# Editing a nanobody against Elongin-B

Target, Elongin-B: MDVFLMIRRKKLTIFTDAKDTTTVLELKKMIEGILKVPPASQMLFNKDSQLMEDETTLAEYGLTSATAKAQCPAPIGLALRKDNGEFEALDLTPYSSPPDLPDVMKSQETNGQEQMDQH

Starting nanobody, numbered sequentially like the target: QVQLVESGGGSVQAGGSLRLSCAASGNVSSIKMVGWFRQAPGKEREGVAALFRKVGYTYYADSVKGRFTVSLDNAKNTVYLQMNSLKPEDTALYYCAADPIAYLEGILRESRYDYWGQGTQVTVSA

The predicted pose of the binder on its target:
Amino acid sequence: MDVFLMIRRKKLTIFTDAKDTTTVLELKKMIEGILKVPPASQMLFNKDSQLMEDETTLAEYGLTSATAKAQCPAPIGLALRKDNGEFEALDLTPYSSPPDLPDVMKSQETNGQEQMDQH
Amino acid sequence: QVQLVESGGGSVQAGGSLRLSCAASGNVSSIKMVGWFRQAPGKEREGVAALFRKVGYTYYADSVKGRFTVSLDNAKNTVYLQMNSLKPEDTALYYCAADPIAYLEGILRESRYDYWGQGTQVTVSA
Repeated sequence: MDVFLMIRRKKLTIFTDAKDTTTVLELKKMIEGILKVPPASQMLFNKDSQLMEDETTLAEYGLTSATAKAQCPAPIGLALRKDNGEFEALDLTPYSSPPDLPDVMKSQETNGQEQMDQH
Repeated sequence: QVQLVESGGGSVQAGGSLRLSCAASGNVSSIKMVGWFRQAPGKEREGVAALFRKVGYTYYADSVKGRFTVSLDNAKNTVYLQMNSLKPEDTALYYCAADPIAYLEGILRESRYDYWGQGTQVTVSA
């Protein structure tokens, strides 16, 4: 089943879809294709601030077609490893509550998602 | 099903160093995060440092940041707390704690941790 994700890191937001059978490692590889950061340098967090494990499916974290919809994508926090080998800090307070859509810029609003910004 | 045993406590003068160990046994493969906590006499137990086992993410309380370092030896199922530049206010009973889920929110909150050791005493004299 299709699941729709909103991957947030600082000011960056990536909207993508996957399958509920997709593993967290597979999701990290999709992110690697976009950001050029290897999976070993990524941490993904669900809405409960729980670190998502590579071998576990999205469905095992409760990400289903009913909870991760195209019109209301499920939020996933992303933190990256810095050049010094340590992970960056990430404030996951917004990820632990049902947030509105992430940072909505004018260009993002005009990118075919005006109704998402309409309220 | 998880047992934690701390060691390495002792007495040291201010400015000194100690290294605490937390050896895990039982169903150790279930452990996803480890925390270090401390309780000074007459005070509430407070989180000091934590580590996510698999990715190696570490987090520190402001009071110890830059002085304490948490690390992991997966082969020995042992987590370490290296304590440098010790101060008398670091005097406390130090506990190791572990949980089967790695949570970023509340990472230093004792209620996030299911398994606890018995503690090891650290005493820092002026």

Every structure here is predicted, and each reported effect rests on a model's score for the interface, not on measurement.

## Step 1: V55F

V55F came out far behind the starting design in the prediction. In CDR2, the binder's V55 had rested against the target's hydrophobic M43, L51 and F87. Phenylalanine is also hydrophobic, yet the model could no longer place the nanobody with confidence, which suggests that the ring was too large for the space. The starting design remained the template, meaning the best design so far and the basis for the next edit.

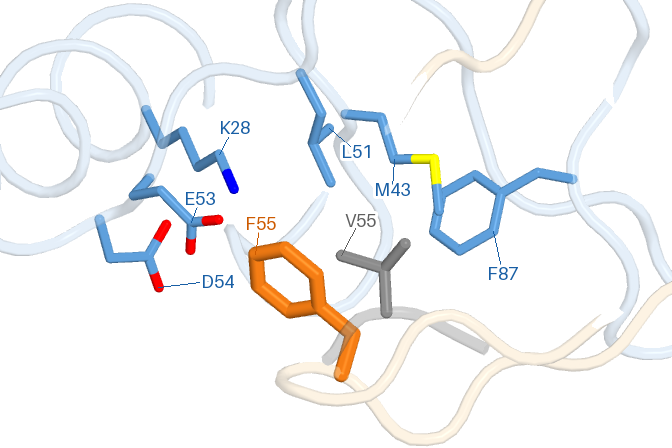
V55F, with the old side chain in gray, the new one in orange, and target residues including M43, L51 and F87 in blue. Only one of the repeated predictions is pictured each time, with dashes for its possible hydrogen bonds; a bond that most other predictions lack is treated as absent in the text.

## Step 2: K32Y

K32Y was predicted to diminish binding greatly and was dropped. The lysine, in CDR1, had lain against the target's E53, a positive side chain beside a negative one. With tyrosine there, no reliable complex emerged. A rigid, neutral ring was probably a poor substitute for a flexible cation next to this carboxylate.

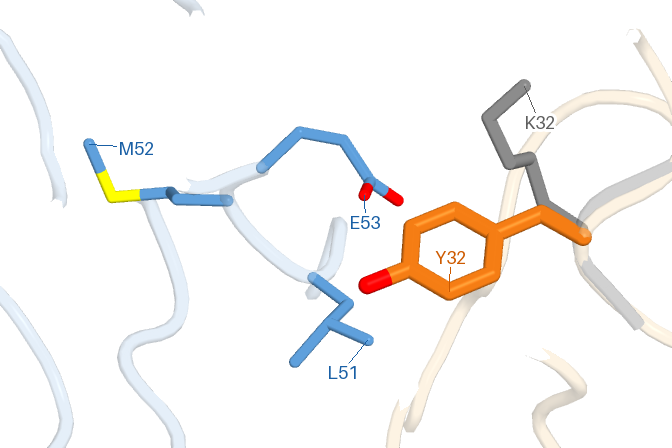
K32Y laid onto the template's pose, near target L51, M52 and E53.

## Step 3: F52Y/L104D

F52Y/L104D was far inferior by the score, and neither edit was kept. The binder's F52, in CDR2, had touched target M43, F45 and L51. Its L104, in CDR3, had nestled against target F45, L90 and L92 while forming a backbone-to-backbone hydrogen bond with S49.

The variant's position on the target was uncertain. Aspartate is the likelier culprit, since burying a charge among hydrocarbon side chains is costly, but the added hydroxyl at position 52 may also have mattered.

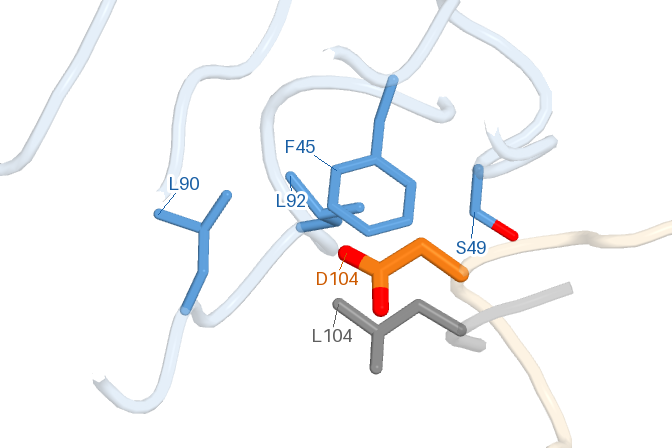
L104D laid onto the template's pose, among target F45, S49, L90 and L92.

## Step 4: A102W

With A102W, the nanobody was much less likely to bind, by the model, so the template stood. This CDR3 alanine had touched the target's L51, and their backbones had shared a hydrogen bond. Tryptophan left the model without a convincing arrangement of the two proteins. Backbone pairing holds chains close together, which may have left too little room for an indole ring.

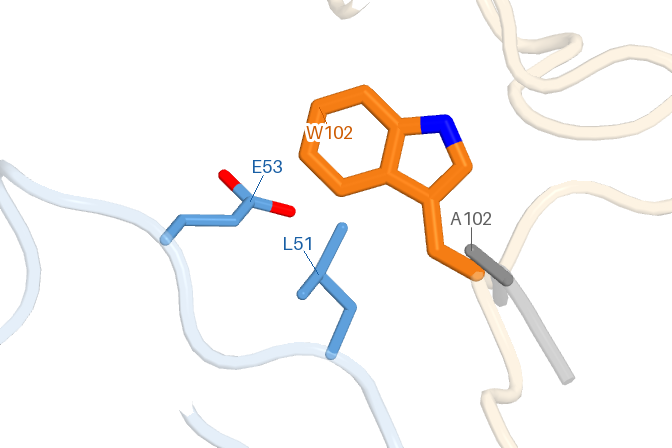
A102W beside target L51 and E53.

## Step 5: I101T

I101T came out about level with the template and was not adopted. Threonine lay against the target's Q50 just as the CDR3 isoleucine had, suggesting that a smaller, more polar branched residue could serve beside this glutamine. Elsewhere, binder K32 gained a salt bridge to target E53, and binder L104 gained a backbone hydrogen bond to target S49, without any clear effect on the score.

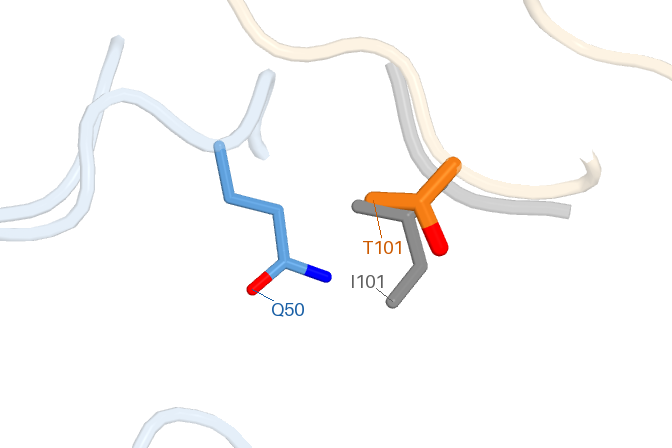
I101T next to target Q50.

## Step 6: K32R/P100K

K32R/P100K was predicted to boost binding and became the new template. Arginine kept the lysine's contact with target E53 and added a salt bridge to it, an interaction well suited to its broad guanidinium group. Position 100, in CDR3, had no consistent target contact as either proline or lysine. Binder L104 also picked up a backbone hydrogen bond to target S49.

The salt bridge is a tempting explanation, but similar contacts had appeared in step 5 without benefit. Replacing proline could also have changed the loop's flexibility, so neither edit can be credited alone.

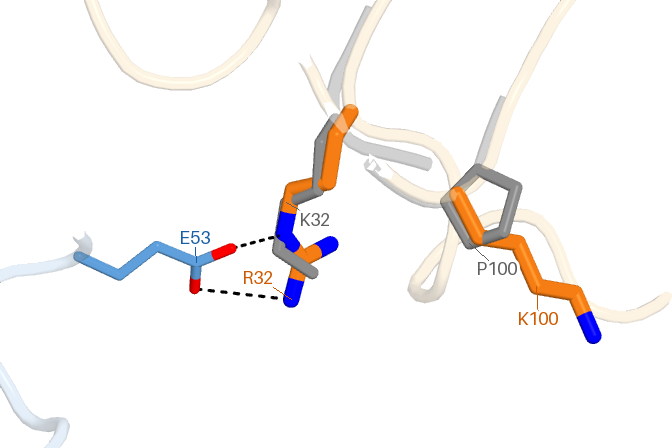
K32R/P100K, shown with target E53.

## Step 7: K54S

K54S came out ahead in the prediction and was carried forward alongside K32R/P100K. In the template, this CDR2 lysine had formed a salt bridge with the target's E55. Serine gave that up and instead made a hydrogen bond to target E53. A short side chain loses less freedom when held in place, and exposed salt bridges often contribute little, which may explain why the exchange was favorable.

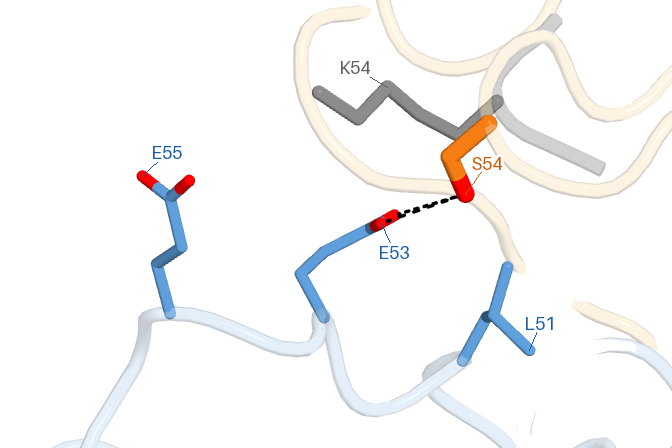
K54S with target L51, E53 and E55.

## Step 8: A102S

A102S left the score essentially unchanged, and the template kept its alanine. Serine preserved both the contact with target L51 and the hydrogen bond between the backbones. Set beside the tryptophan of step 4, this suggests that position 102 could accept some polarity provided the side chain stayed small.

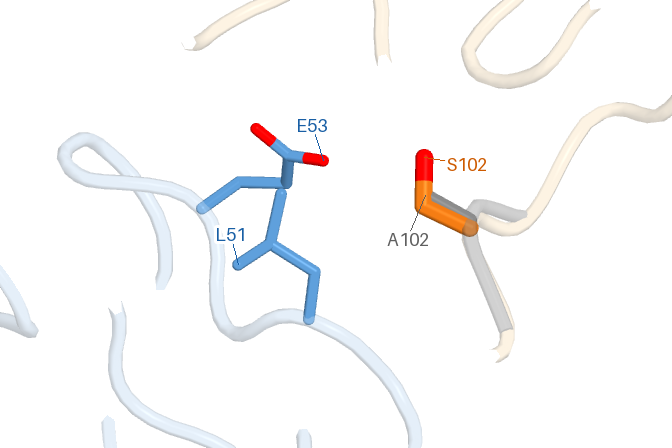
A102S beside target L51 and E53.

## Step 9: E105R

By the model, E105R was about as likely to bind as the template, and it was not retained. The CDR3 glutamate had made a backbone hydrogen bond to target S49 and leaned on target L92. Arginine kept the bond and leaned on S49 instead. Because reversing the charge mattered so little, the position probably did not depend on a particular electrostatic partner.

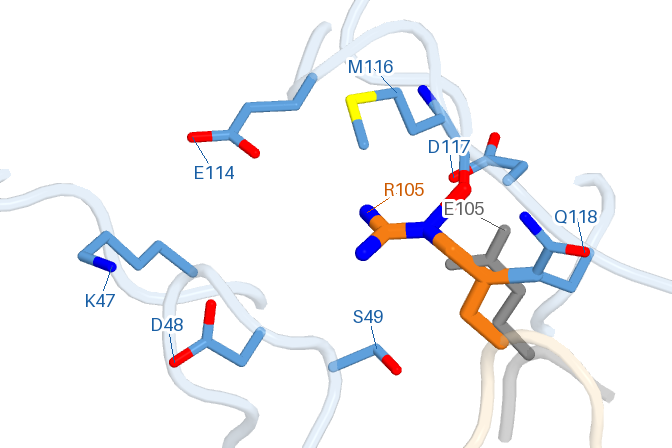
E105R with target residues including K47, D48 and S49.

## Step 10: L104G

L104G fell far behind in the prediction and was discarded. Glycine removed the side chain that had fitted against target F45, L90 and L92, and the model no longer settled on a binding position. In principle glycine could still make the backbone hydrogen bond to target S49, so the result points to lost hydrophobic packing, perhaps compounded by a floppier loop. That reading also fits the aspartate variant of step 3.

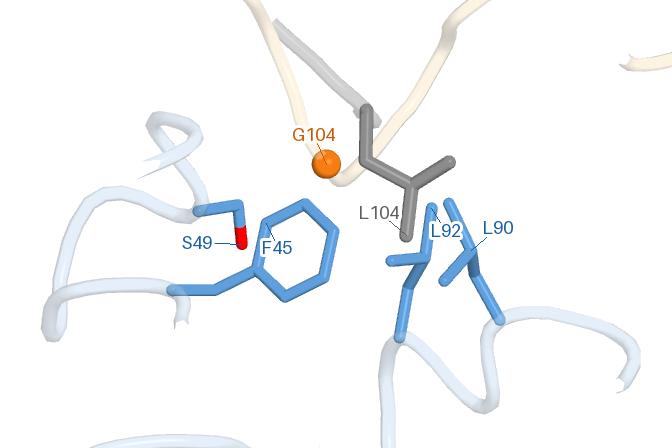
L104G among target F45, S49, L90 and L92.

## Step 11: V55Y/A102Q

V55Y/A102Q was much inferior by the score, leaving the template unchanged. Binder V55 had contacted target M43, L51 and F87 and, in this template, made a backbone hydrogen bond to R81. Binder A102 had been paired with target L51.

The variant yielded no trustworthy complex. Both edits enlarged small residues at positions where bulk had already fared badly, so crowding is a reasonable inference, although their separate shares are unknown.

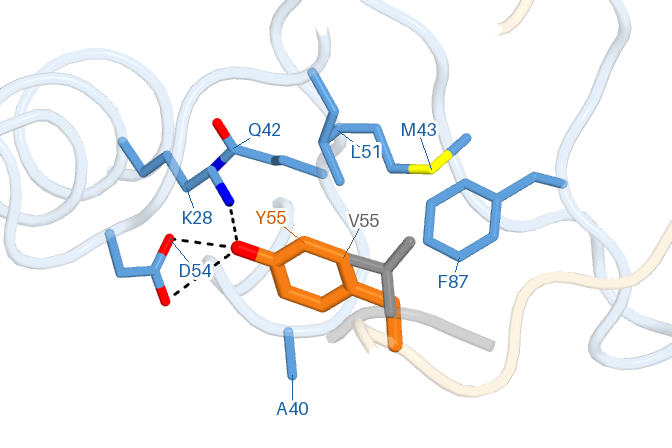
V55Y with target residues including M43, L51 and F87.

## Step 12: I101M/Y103E

I101M/Y103E was predicted to diminish binding sharply and was set aside. Both original CDR3 residues had pressed against the target's Q50. Afterward, methionine only grazed it, while glutamate stayed in contact.

These modest contact changes do not readily explain so large a drop. Glutamate offers less packing surface than tyrosine and might have been repelled by the nearby target D48, while methionine lacks the branching shared by isoleucine and threonine. Either edit could have contributed.

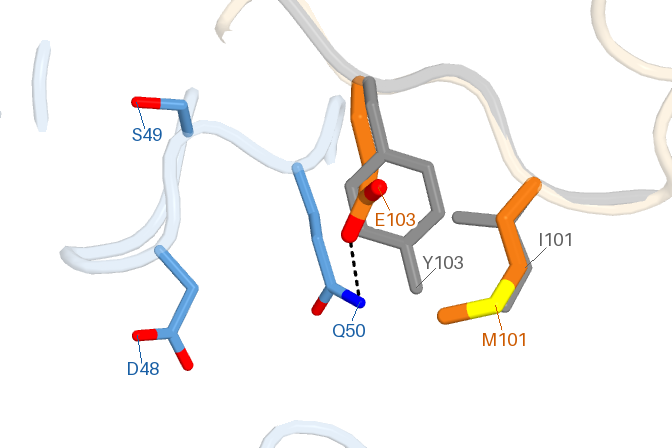
I101M/Y103E near target D48, S49 and Q50, with the old binder laid onto the new pose.

## Step 13: Y57H

Y57H made the nanobody far less likely to bind, by the model, and tyrosine was retained. Histidine still touched target M43 and F87, as the CDR2 tyrosine had, but contacts disappeared elsewhere. Binder F52 lost target F45, binder V55 lost target L51, and binder E105 lost its backbone hydrogen bond to target S49. The larger ring of tyrosine may therefore have helped seat the wider interface, a job that the smaller, more polar imidazole did less well.

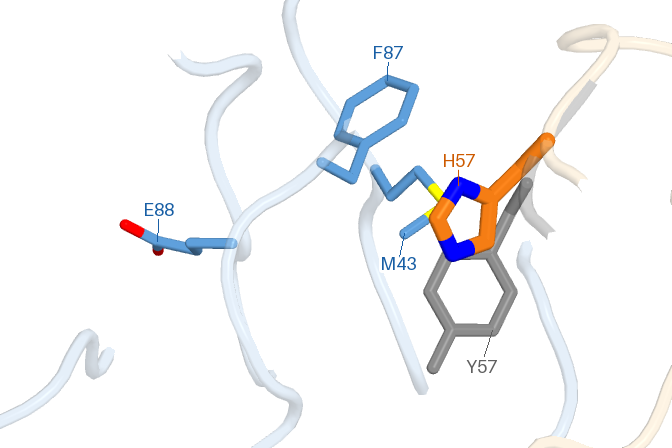
Y57H with target M43, F87 and E88.

## Step 14: Y57H/A102D

The prediction put Y57H/A102D far behind the template, and both edits were dropped. Binder Y57 had lain against target M43 and F87, and binder A102 against target L51, but the variant was placed too uncertainly for its contacts to be read. Histidine alone had already been very costly. Aspartate may have added to the disruption by bringing a charge close to the paired backbones and to the target's acidic E53.

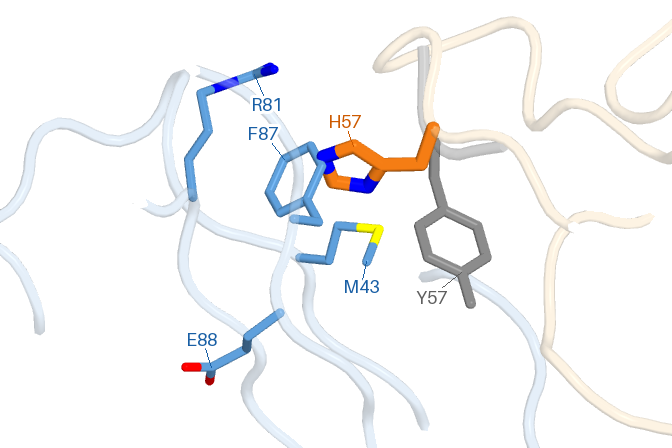
Y57H laid onto the template's pose, near target M43, R81, F87 and E88.

## Step 15: S54Y/E105W

By the score, S54Y/E105W was far inferior, and the template stayed as it was. Tyrosine lost the serine's hydrogen bond to target E53 and found no lasting contact in its place. Tryptophan kept the backbone hydrogen bond to target S49 but lay against S49 and S96 instead of L92.

The nanobody also shifted on the target, and its V55 lost touch with target F87. Either large ring could have driven that movement, and the new contacts apparently did not make up for those lost.

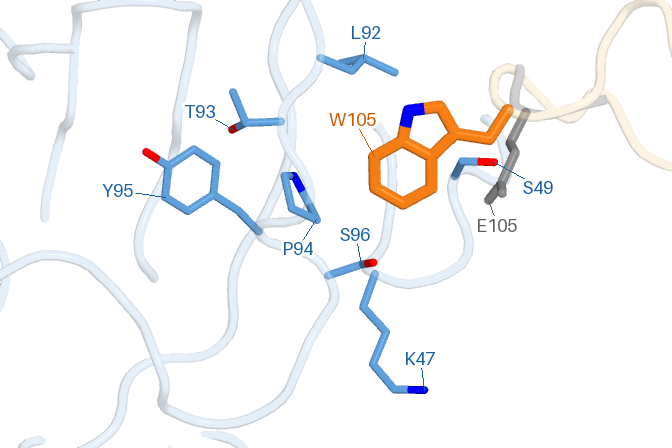
E105W with target residues including S49, L92 and S96.

## Step 16: D99G/S111E

D99G/S111E made no appreciable difference to predicted binding and was not carried forward. Neither CDR3 position had a persistent contact with the target before or after the change. Removing one negative charge and adding another away from the contact surface seems to have been tolerated, at least in combination.

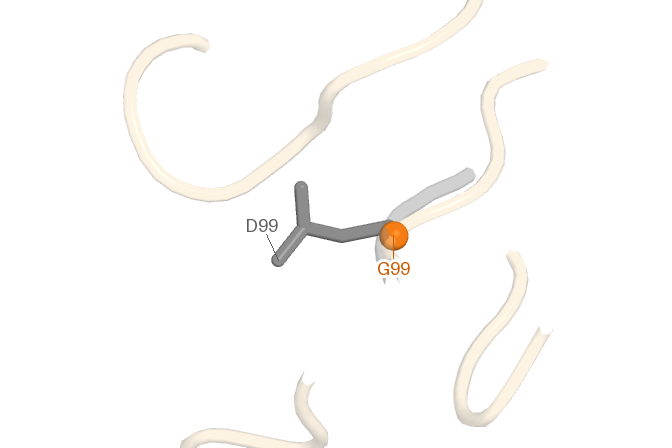
D99G, with no target residue close enough to be drawn.

## Step 17: R32T

R32T was predicted to diminish binding severely, so arginine stayed. In the template, R32 had lain against target E53, though the salt bridge of step 6 was no longer evident. Threonine scarcely reached that glutamate. Together with K32Y, this suggests that the position needed a long, flexible, positive side chain, although the edits did not separate shape from charge.

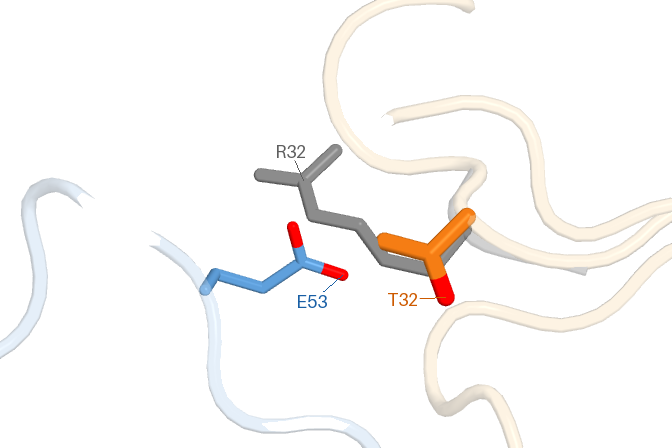
R32T beside target E53.

## The resulting design

The best design overall was the template from step 7, carrying K32R/K54S/P100K. It came out far ahead of the starting nanobody in the prediction, and its interface was modelled with confidence.

Final sequence: QVQLVESGGGSVQAGGSLRLSCAASGNVSSIRMVGWFRQAPGKEREGVAALFRSVGYTYYADSVKGRFTVSLDNAKNTVYLQMNSLKPEDTALYYCAADKIAYLEGILRESRYDYWGQGTQVTVSA

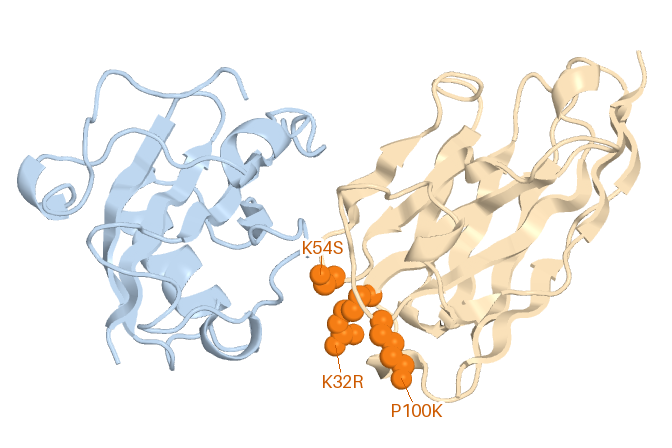
The whole final complex, with the target in pale blue, the binder in pale orange, and the side chains changed by K32R/K54S/P100K as orange spheres.

## What Elongin-B wants from a binder

The predictions favored hydrophobic side chains of well-matched size on the target's nonpolar surface. The binder's L104 covered target F45, L90 and L92, while its F52, V55 and Y57 together covered target M43, F45, L51 and F87. Leucine at 104, compact valine at 55 and tyrosine at 57 each had support from a single edit, whereas F52 was only ever changed alongside another residue.

Along the target's S49 to L51 stretch, the favored designs kept backbone hydrogen bonds through binder positions 102, 104 and 105. Position 102 suited a small residue, alanine or serine. Position 101 accepted isoleucine or threonine with Y103 in place, and position 105 accepted either charge. Near target E53, the model preferred a long, positive residue at binder position 32 and a small hydrogen-bonding serine at 54. Arginine's advantage over lysine at 32 was seen only together with P100K.

The predictions argued against bulky rings at binder positions 55 and 102, glycine at 104, histidine at 57, and tyrosine or threonine at 32. Acidic residues at 102, 103 or 104 and large aromatics at 54 or 105 also deserve caution, though that evidence came only from paired edits.